# Reading a minibinder interface on the acyl carrier protein AcpP

The target, putative acyl carrier protein AcpP from Magnetospira sp.: MSQETMETEVRHLLAAIIDTDAAALTPEAAINSFPGWDSFAHMNIMMMLNETFQVPIDETTIIRCTSLSGILEMLKT

The starting design, a 90-residue minibinder: RRRLERLLRIRRERGEGEEVARALEGLSDEELAEVLEEIREALEEGEEEAIDILVEVAREIHRRGEPSEEQRRAFDAAMAEVIEMLAARQ

Co-folded model of the target and the binder:
């Protein structure tokens, strides 16, 4: 999957979870600073990353995936 | 921290989240909020194992649909402690 396609997919999935427009998600969009991205939404995001991209849910990934840029960096590997 | 200690004991004895998830299904929304507060206290004291229970509580609340106002507040407080604890390790 190309990097651009991956980013588009991630934006759509995040937008659905936090009920926002995918275009509003800048790389700086992050937990507790972007509207709707509260702690509970973050855990829903982690469950989606686990299901869709097989990202394990643990103390490391919970803090690395707290922003759109952090999620995309995680998925590049 | 009576409820959290029971859940941790279940997890340790069974080695899996399946039995923890089943125990959580039996709790009221108010009782889940109480577990979240106990998790917050344990995390404040550095008890990292409580993170595993926090994940299972999040799964149960998600299964039920929307968190109550009390649950959301308690969840936010517990997550703040996770972030503080993990940030301090850097």
């Amino acid at each position: 999957m190309s990097q651009e396609t991956m980013e588009t997919e991630v934006r759509h999935l995040l937008a659905a979870i936090i009920d926002t427009d995918a275009a509003a998600l800048t790389p700086e969009a992050a937990i507790n600073s972007f509207p709707g991205w509260d702690s509970f939404a973050h855990m829903n995001i982690m469950m989606m990353l686990n299901e869709t991209f097989q990202v394990p849910i643990d103390e490391t990934t919970i803090i690395r995936c707290t922003s759109l840029s952090g999620i995309l960096e995680m998925l590049k590997t | 921290r009576r409820r959290l200690e029971r859940l941790l004991r279940i997890r340790r004895e069974r080695g899996e989240g399946e039995e923890v998830a089943r125990a959580l299904e039996g709790l009221s929304d108010e009782e889940l909020a109480e577990v979240l507060e106990e998790i917050r206290e344990a995390l404040e004291e550095g008890e990292e194992e409580a993170i595993d229970i926090l994940v299972e509580v999040a799964r149960e609340i998600h299964r039920r649909g929307e968190p109550s106002e009390e649950q959301r507040r308690a969840f936010d407080a517990a997550m703040a402690e996770v972030i503080e604890m993990l940030a301090a390790r850097q």

The site follows the target's helix from Ser39 to Glu51, with exposed hydrophobic side chains at Phe40, Met43 and Met47. Asp38 sits in a loop just before it, and Ile57, Glu59, Ile62 and Ile63 lie alongside. The binder covers this surface with its helices 4 and 5.

All structures and outcomes here are computed, and none has been checked by experiment. Each trial mutates the best design so far, called the parent, and is compared with it.

## The charged edges

In trial 1, should we worry that D76E might wreck binding? No, it is predicted to leave binding about the same. The binder's Asp76, on helix 5, hydrogen-bonds to the target's Ser39 and sits near the like charge of Asp38. The longer glutamate keeps both features, adding a bond to the Ser39 backbone and some packing. It seems to do much the same job, and the parent stays.

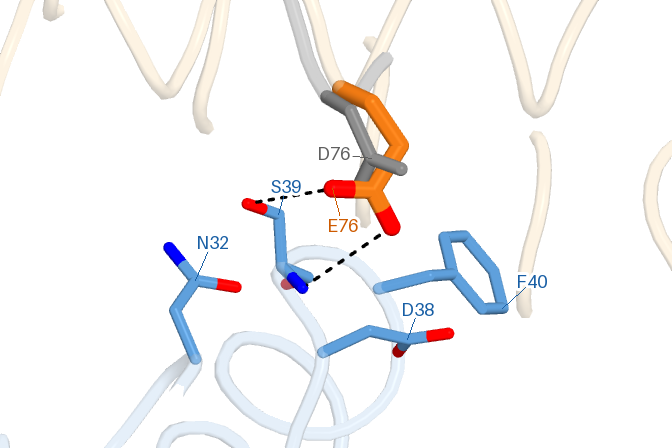
D76E beside the target's Asp38, Ser39 and Phe40, with the old side chain gray, the new one orange and target residues blue. Dashes in these pictures mark polar contacts in a single prediction; the text follows the consensus of the predictions, so the two can differ.

Will the target be held less tightly after E48D and H62R, both on helix 4? No, more tightly, the prediction says. Position 48 stays near the like charge of the target's Glu59. At position 62, arginine gives up histidine's hydrogen bond to the target's Asn44, keeps the contact with Met47 and forms a salt bridge with Glu51. That charge pairing is a plausible reason for the gain, but neither mutation is tested alone. Both are carried forward.

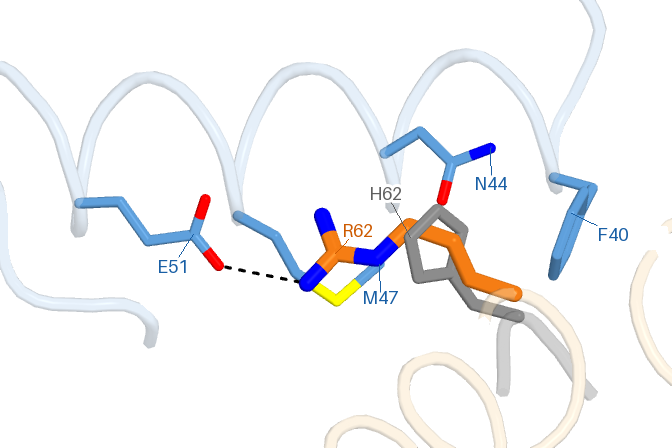
H62R among the target's Phe40, Asn44, Met47 and Glu51.

## Helix 5 along the target's face

Does F75L undermine what the parent already does well? No, it builds on it, with a large predicted gain. The binder's Phe75 lies against the target's Ser39, Phe40 and Met43, whereas leucine keeps only Phe40. Elsewhere, the binder's Arg72 meets Phe40, and its Arg59 swaps a salt bridge with the target's Glu51 for a hydrogen bond to Asn50. These contacts hardly explain so large a gain; perhaps a smaller hydrophobic side chain lets the helix seat more comfortably. Leu75 joins the parent.

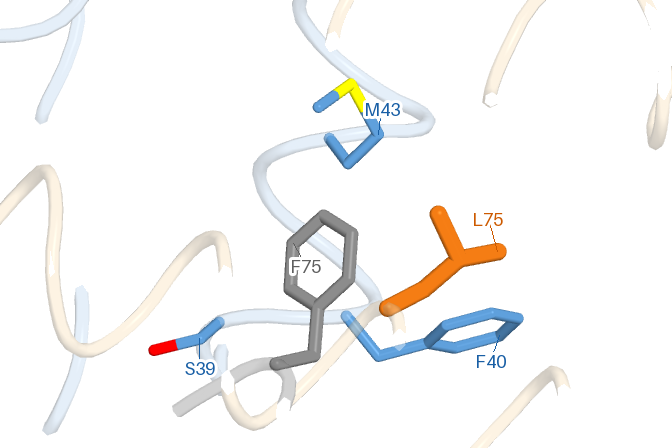
F75L facing the target's Ser39, Phe40 and Met43.

Is there reason to fear that A87V spoils binding? No, the computed result is about level. The binder's Ala87, near the end of helix 5, only grazes the target's Ile63, and valine does the same. The extra methyl groups apparently find little to rest against, so alanine remains.

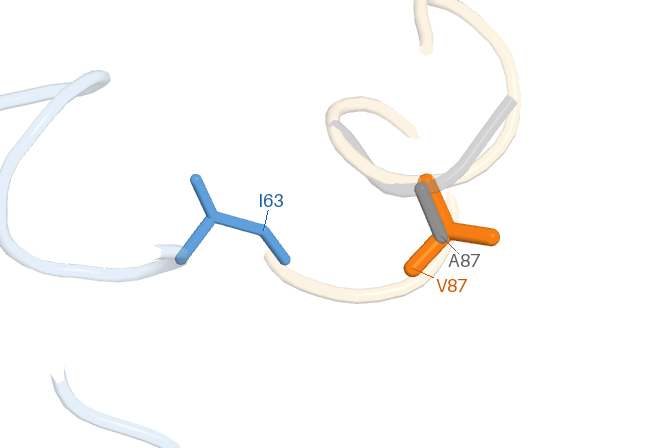
A87V near the target's Ile63.

Will the grip on the target be looser after M79N? Yes, it is predicted to be far looser. The binder's Met79, midway along helix 5, rests against the target's Ser39 and Met43. Asparagine stays beside Ser39 and hydrogen-bonds to it, but loses Met43. A short polar side chain probably leaves hydrophobic surface uncovered, at a cost the new bond cannot repay. The parent keeps Met79.

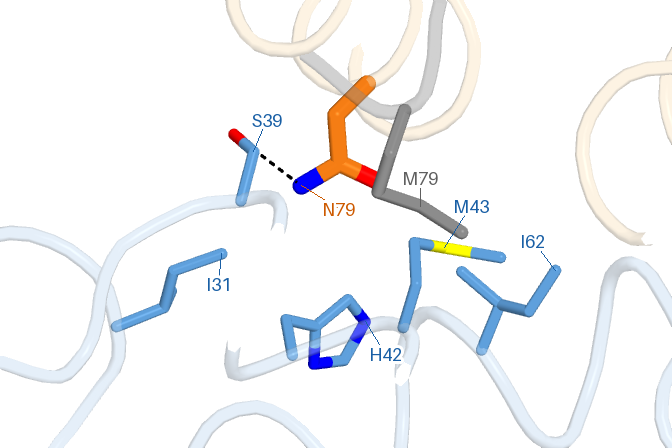
M79N among the target's Ile31, Ser39, His42, Met43 and Ile62.

Does R72Q undercut the parent's strengths? Yes, the modelled interface is worse. In this parent, the binder's Arg72 leans on the target's Phe40 from the early part of helix 5. Glutamine merely brushes Asp38, Ser39 and Phe40, and the binder's Asp76 loses its hydrogen bond to the Phe40 backbone. The shorter, neutral side chain may support this acidic corner less well. Arginine stays.

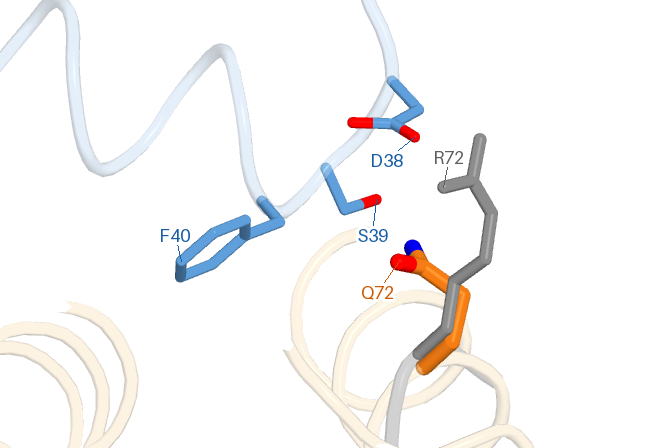
R72Q near the target's Asp38, Ser39 and Phe40, with the old binder laid onto the new pose.

Should we worry about D76V? Yes, binding is predicted to worsen sharply. The binder's Asp76 touches the target's Phe40 and hydrogen-bonds to its backbone, despite the nearby charge of Asp38. Valine removes that like-charge pairing and still touches Phe40, but the hydrogen bond goes, as does the contact between the binder's Leu75 and Phe40. Exposed backbone amides at the start of a helix welcome an oxygen partner, which valine cannot supply. The mutation is dropped.

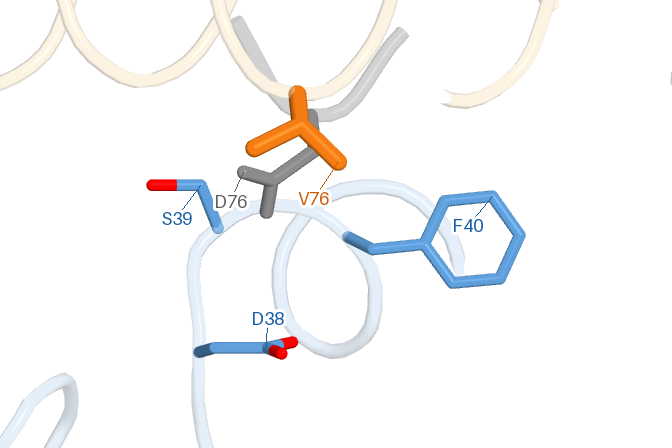
D76V beside the target's Asp38, Ser39 and Phe40.

## The hydrophobic center and its borders

Will the target be bound less tightly after A58Y? Yes, far less tightly in the prediction. The binder's Ala58, on helix 4, sits against the target's Met43. Tyrosine reaches Phe40, Met43 and Met47 and hydrogen-bonds to the side chain and backbone of Asn44. Those added contacts do not explain the loss. One possibility is that the ring is too bulky for a place where the two proteins approach closely. Alanine is kept.

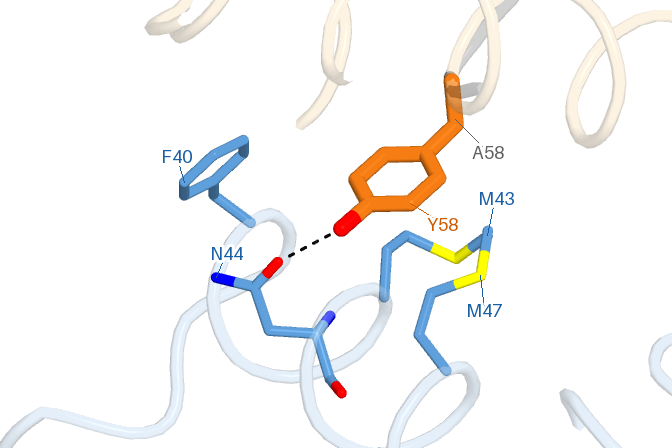
A58Y among the target's Phe40, Met43, Asn44 and Met47, with the old binder laid onto the new pose.

Does D76I undermine the parent's hold on the target? Yes, the predicted loss is large. The complex cannot be modelled reliably, so there are no new contacts to compare with the bond from the binder's Asp76 to the target's Phe40 backbone. Like valine, isoleucine is nonpolar and branches close to the main chain, and such side chains appear ill suited to this polar spot. Asp76 remains.

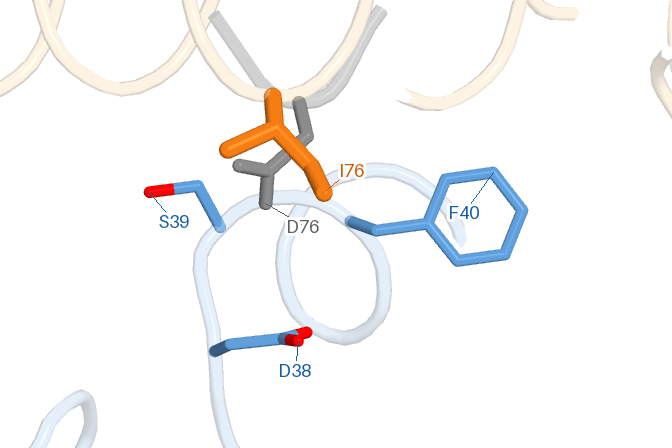
D76I with the target's Asp38, Ser39 and Phe40.

Might M79W wreck binding? No, it is expected to enhance it. Tryptophan keeps methionine's contacts with the target's Ser39 and Met43, extends to His42, Met46 and Ile62, and hydrogen-bonds to His42. The binder's Leu75 also reaches Met43, and its Arg59 regains the salt bridge with the target's Glu51. Taken with the asparagine trial, this suggests a roomy hydrophobic hollow that rewards being filled. Trp79 is carried forward.

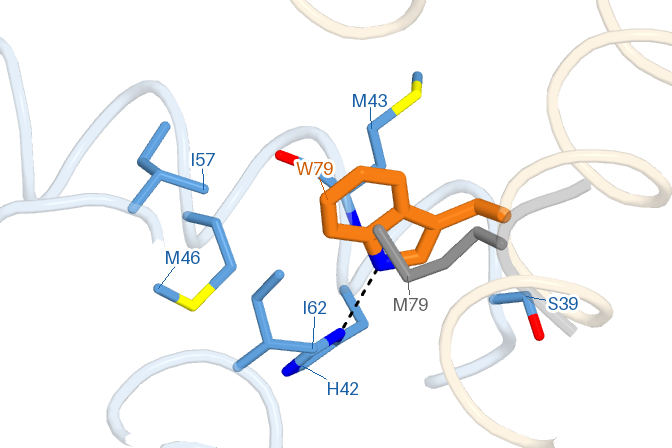
M79W among the target's Ser39, His42, Met43, Met46, Ile57 and Ile62.

Will the target be held less firmly after R59M? Yes, the computed hold is weaker. From helix 4, the binder's Arg59 hydrogen-bonds to the target's Asn50 and pairs with Glu51. Methionine has similar reach but can replace neither interaction, and it only skims Met47, Asn50 and Ile57. This border of the hydrophobic patch seems to prefer a charged, hydrogen-bonding tip. The parent is unchanged.

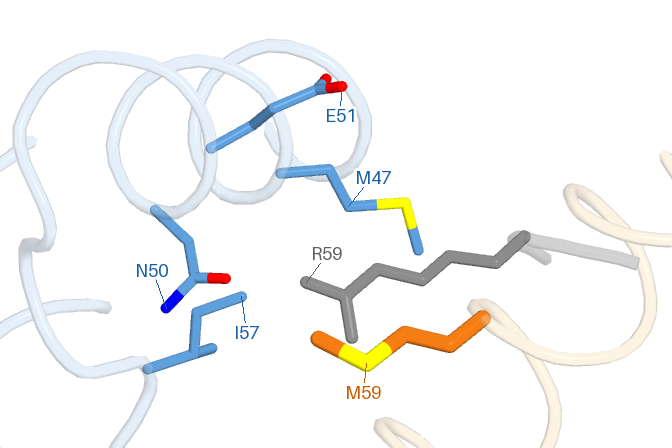
R59M near the target's Met47, Asn50, Glu51 and Ile57.

Do D48E and W79M together undermine what the parent does well? Yes, and by a wide predicted margin. Both restore starting residues, and the binder shifts on the target. Position 48 is still near the like charge of the target's Glu59. Methionine at 79 touches Ser39, His42, Met43 and Ile62, but loses Met46 and the hydrogen bond to His42. Trial 10 suggests that removing tryptophan accounts for part of the drop, though Glu48 may contribute too. Neither mutation is kept.

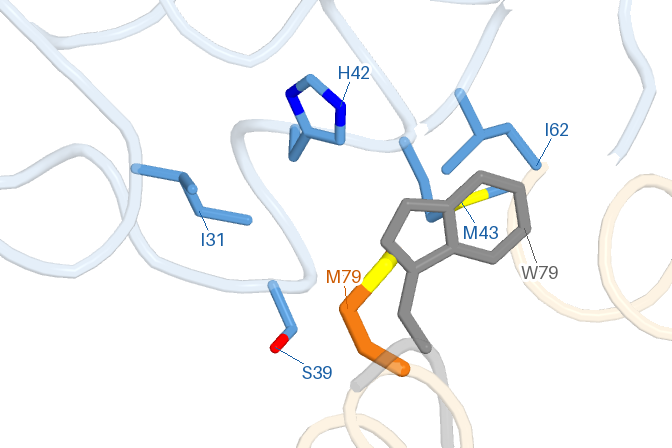
W79M among the target's Ile31, Ser39, His42, Met43 and Ile62, with the old binder laid onto the new pose.

## Around the rim of the site

Is I83V a cause for worry? No, predicted binding scarcely changes. The binder's Ile83, a turn beyond Trp79, rests on the target's His42. Valine, shorter by a carbon, makes only glancing contact with His42, Ile62 and Ile63. The lost packing seems to matter little, and the parent keeps isoleucine.

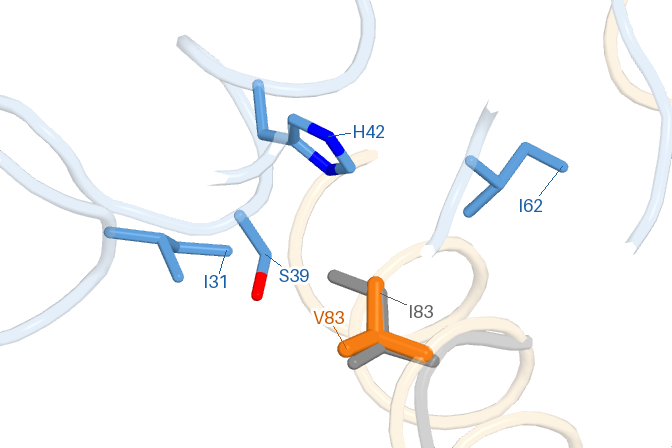
I83V near the target's Ile31, Ser39, His42 and Ile62.

Will the target be bound less tightly after R72L? Yes, less tightly according to the model. In the current parent, the binder's Arg72 both lies against the target's Phe40 and forms a salt bridge with Asp38. Leucine preserves only the Phe40 contact, and the binder's Asp76 loses its hydrogen bonds to the Ser39 and Phe40 backbone. Hydrophobic contact alone appears insufficient here, so arginine is retained.

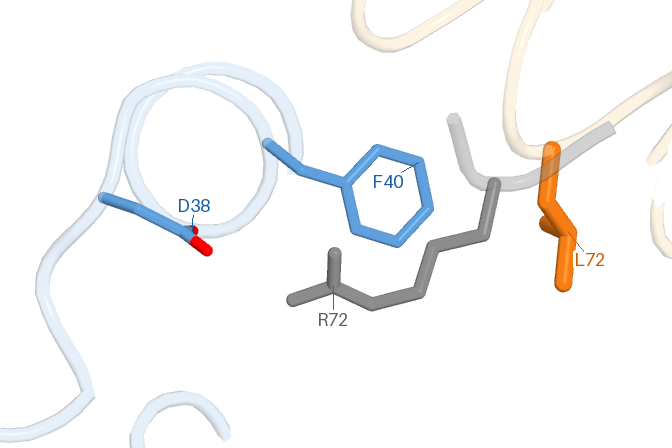
R72L beside the target's Asp38 and Phe40.

Does R72H undercut the parent? No, it is predicted to keep pace. Like leucine, histidine touches the target's Phe40 and makes no salt bridge with Asp38, so that bridge appears dispensable. Unlike leucine or glutamine, it leaves the hydrogen bonds of the binder's Asp76 intact. Arginine and histidine both offer a flat, nitrogen-bearing group able to carry positive charge, which may suit a place between an aromatic ring and acidic residues. With no clear gain, Arg72 stays.

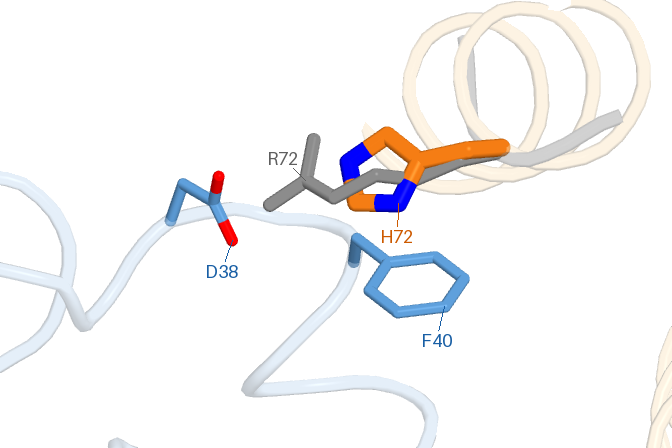
R72H beside the target's Asp38 and Phe40.

Should we worry that A58S and D76S might spoil binding? No, together they leave the prediction about where it was. The binder's Ser58 keeps contact with the target's Met43 but not Met47. Ser76 sheds the like-charge pairing with the target's Asp38 and aspartate's bonds to the Ser39 and Phe40 backbone, while its own backbone bonds to Ser39. The binder's Arg59 and Arg72 lose their salt bridges, and its Arg62 gains a hydrogen bond to the target's Asn44.

The effects of the two mutations cannot be separated. Still, the result suggests that position 76 can do without a charge if it stays polar and avoids the branched bulk of valine or isoleucine. The parent stands.

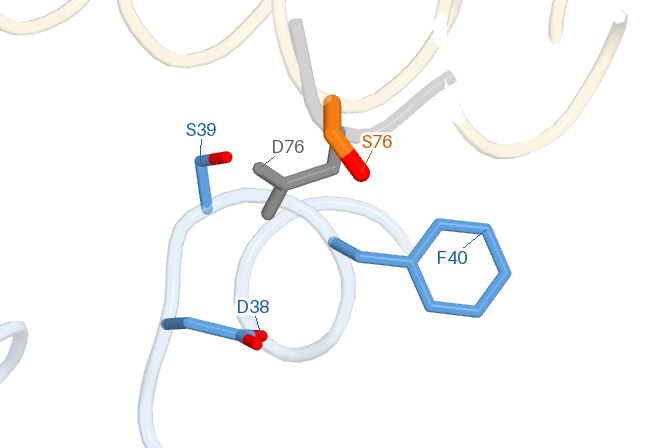
D76S beside the target's Asp38, Ser39 and Phe40.

Will the hold on the target be weaker after R89E and Q90E? Yes, it is predicted to be weaker. The binder's Arg89, at the end of helix 5, forms a salt bridge with the target's Glu59, and its terminal Gln90 grazes Ile63. Neither glutamate keeps a lasting contact. Putting negative charge near Glu59 is a likely cause, although the loss cannot be assigned to either mutation alone. Both are dropped.

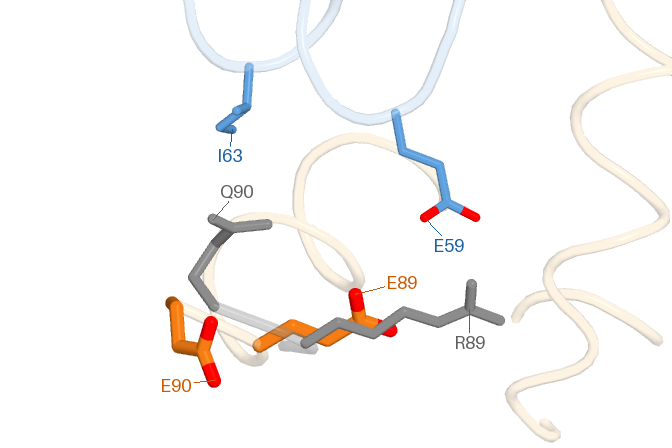
R89E and Q90E near the target's Glu59 and Ile63.

## The assembled interface

The best design is the one made in trial 10, carrying E48D, H62R, F75L and M79W. It is predicted to be far better than the starting design, and its interface is modelled with confidence.

Its sequence: RRRLERLLRIRRERGEGEEVARALEGLSDEELAEVLEEIREALEEGEDEAIDILVEVAREIRRRGEPSEEQRRALDAAWAEVIEMLAARQ

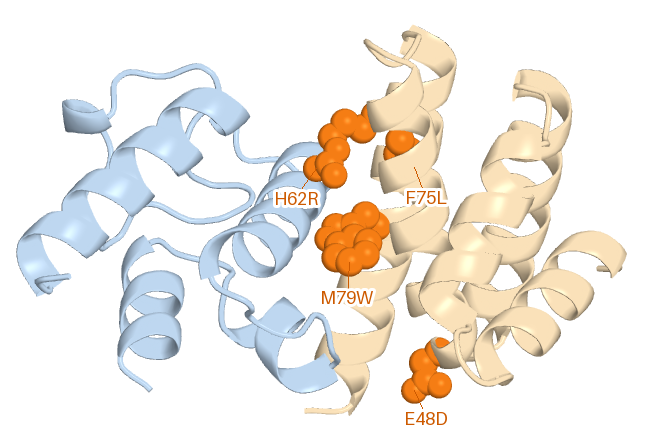
The whole final complex, with the target pale blue, the binder pale orange and side chains that differ from the start shown as orange spheres.

## What this target wants from a binder

The predictions favor a hydrophobic center with carefully matched sizes. Binder position 79 does best with tryptophan, reaching the target's His42, Met43, Met46 and Ile62. Position 75 prefers leucine to phenylalanine against Phe40, and position 58 favors a small residue over Met43. The binder's Val55, Val82 and Leu86 extend the packing to the target's Ile57, Ile62 and Ile63, though none is varied here. Positions 83 and 87 tolerate valine.

Around that center, the predictions favor polar side chains that suit an acidic rim. Arginines at binder positions 59 and 62 face the target's Glu51, and one at 89 faces Glu59; only the first is tested alone. Position 72 accepts arginine or histidine beside the target's Phe40. Position 76, by the target's Ser39 and Phe40, favors a polar residue: aspartate, glutamate or, on the evidence of a paired mutation, serine.

The predictions argue against valine or isoleucine at 76, tyrosine at 58, asparagine at 79, methionine at 59, glutamine or leucine at 72, and a pair of acidic residues at the binder's C-terminus.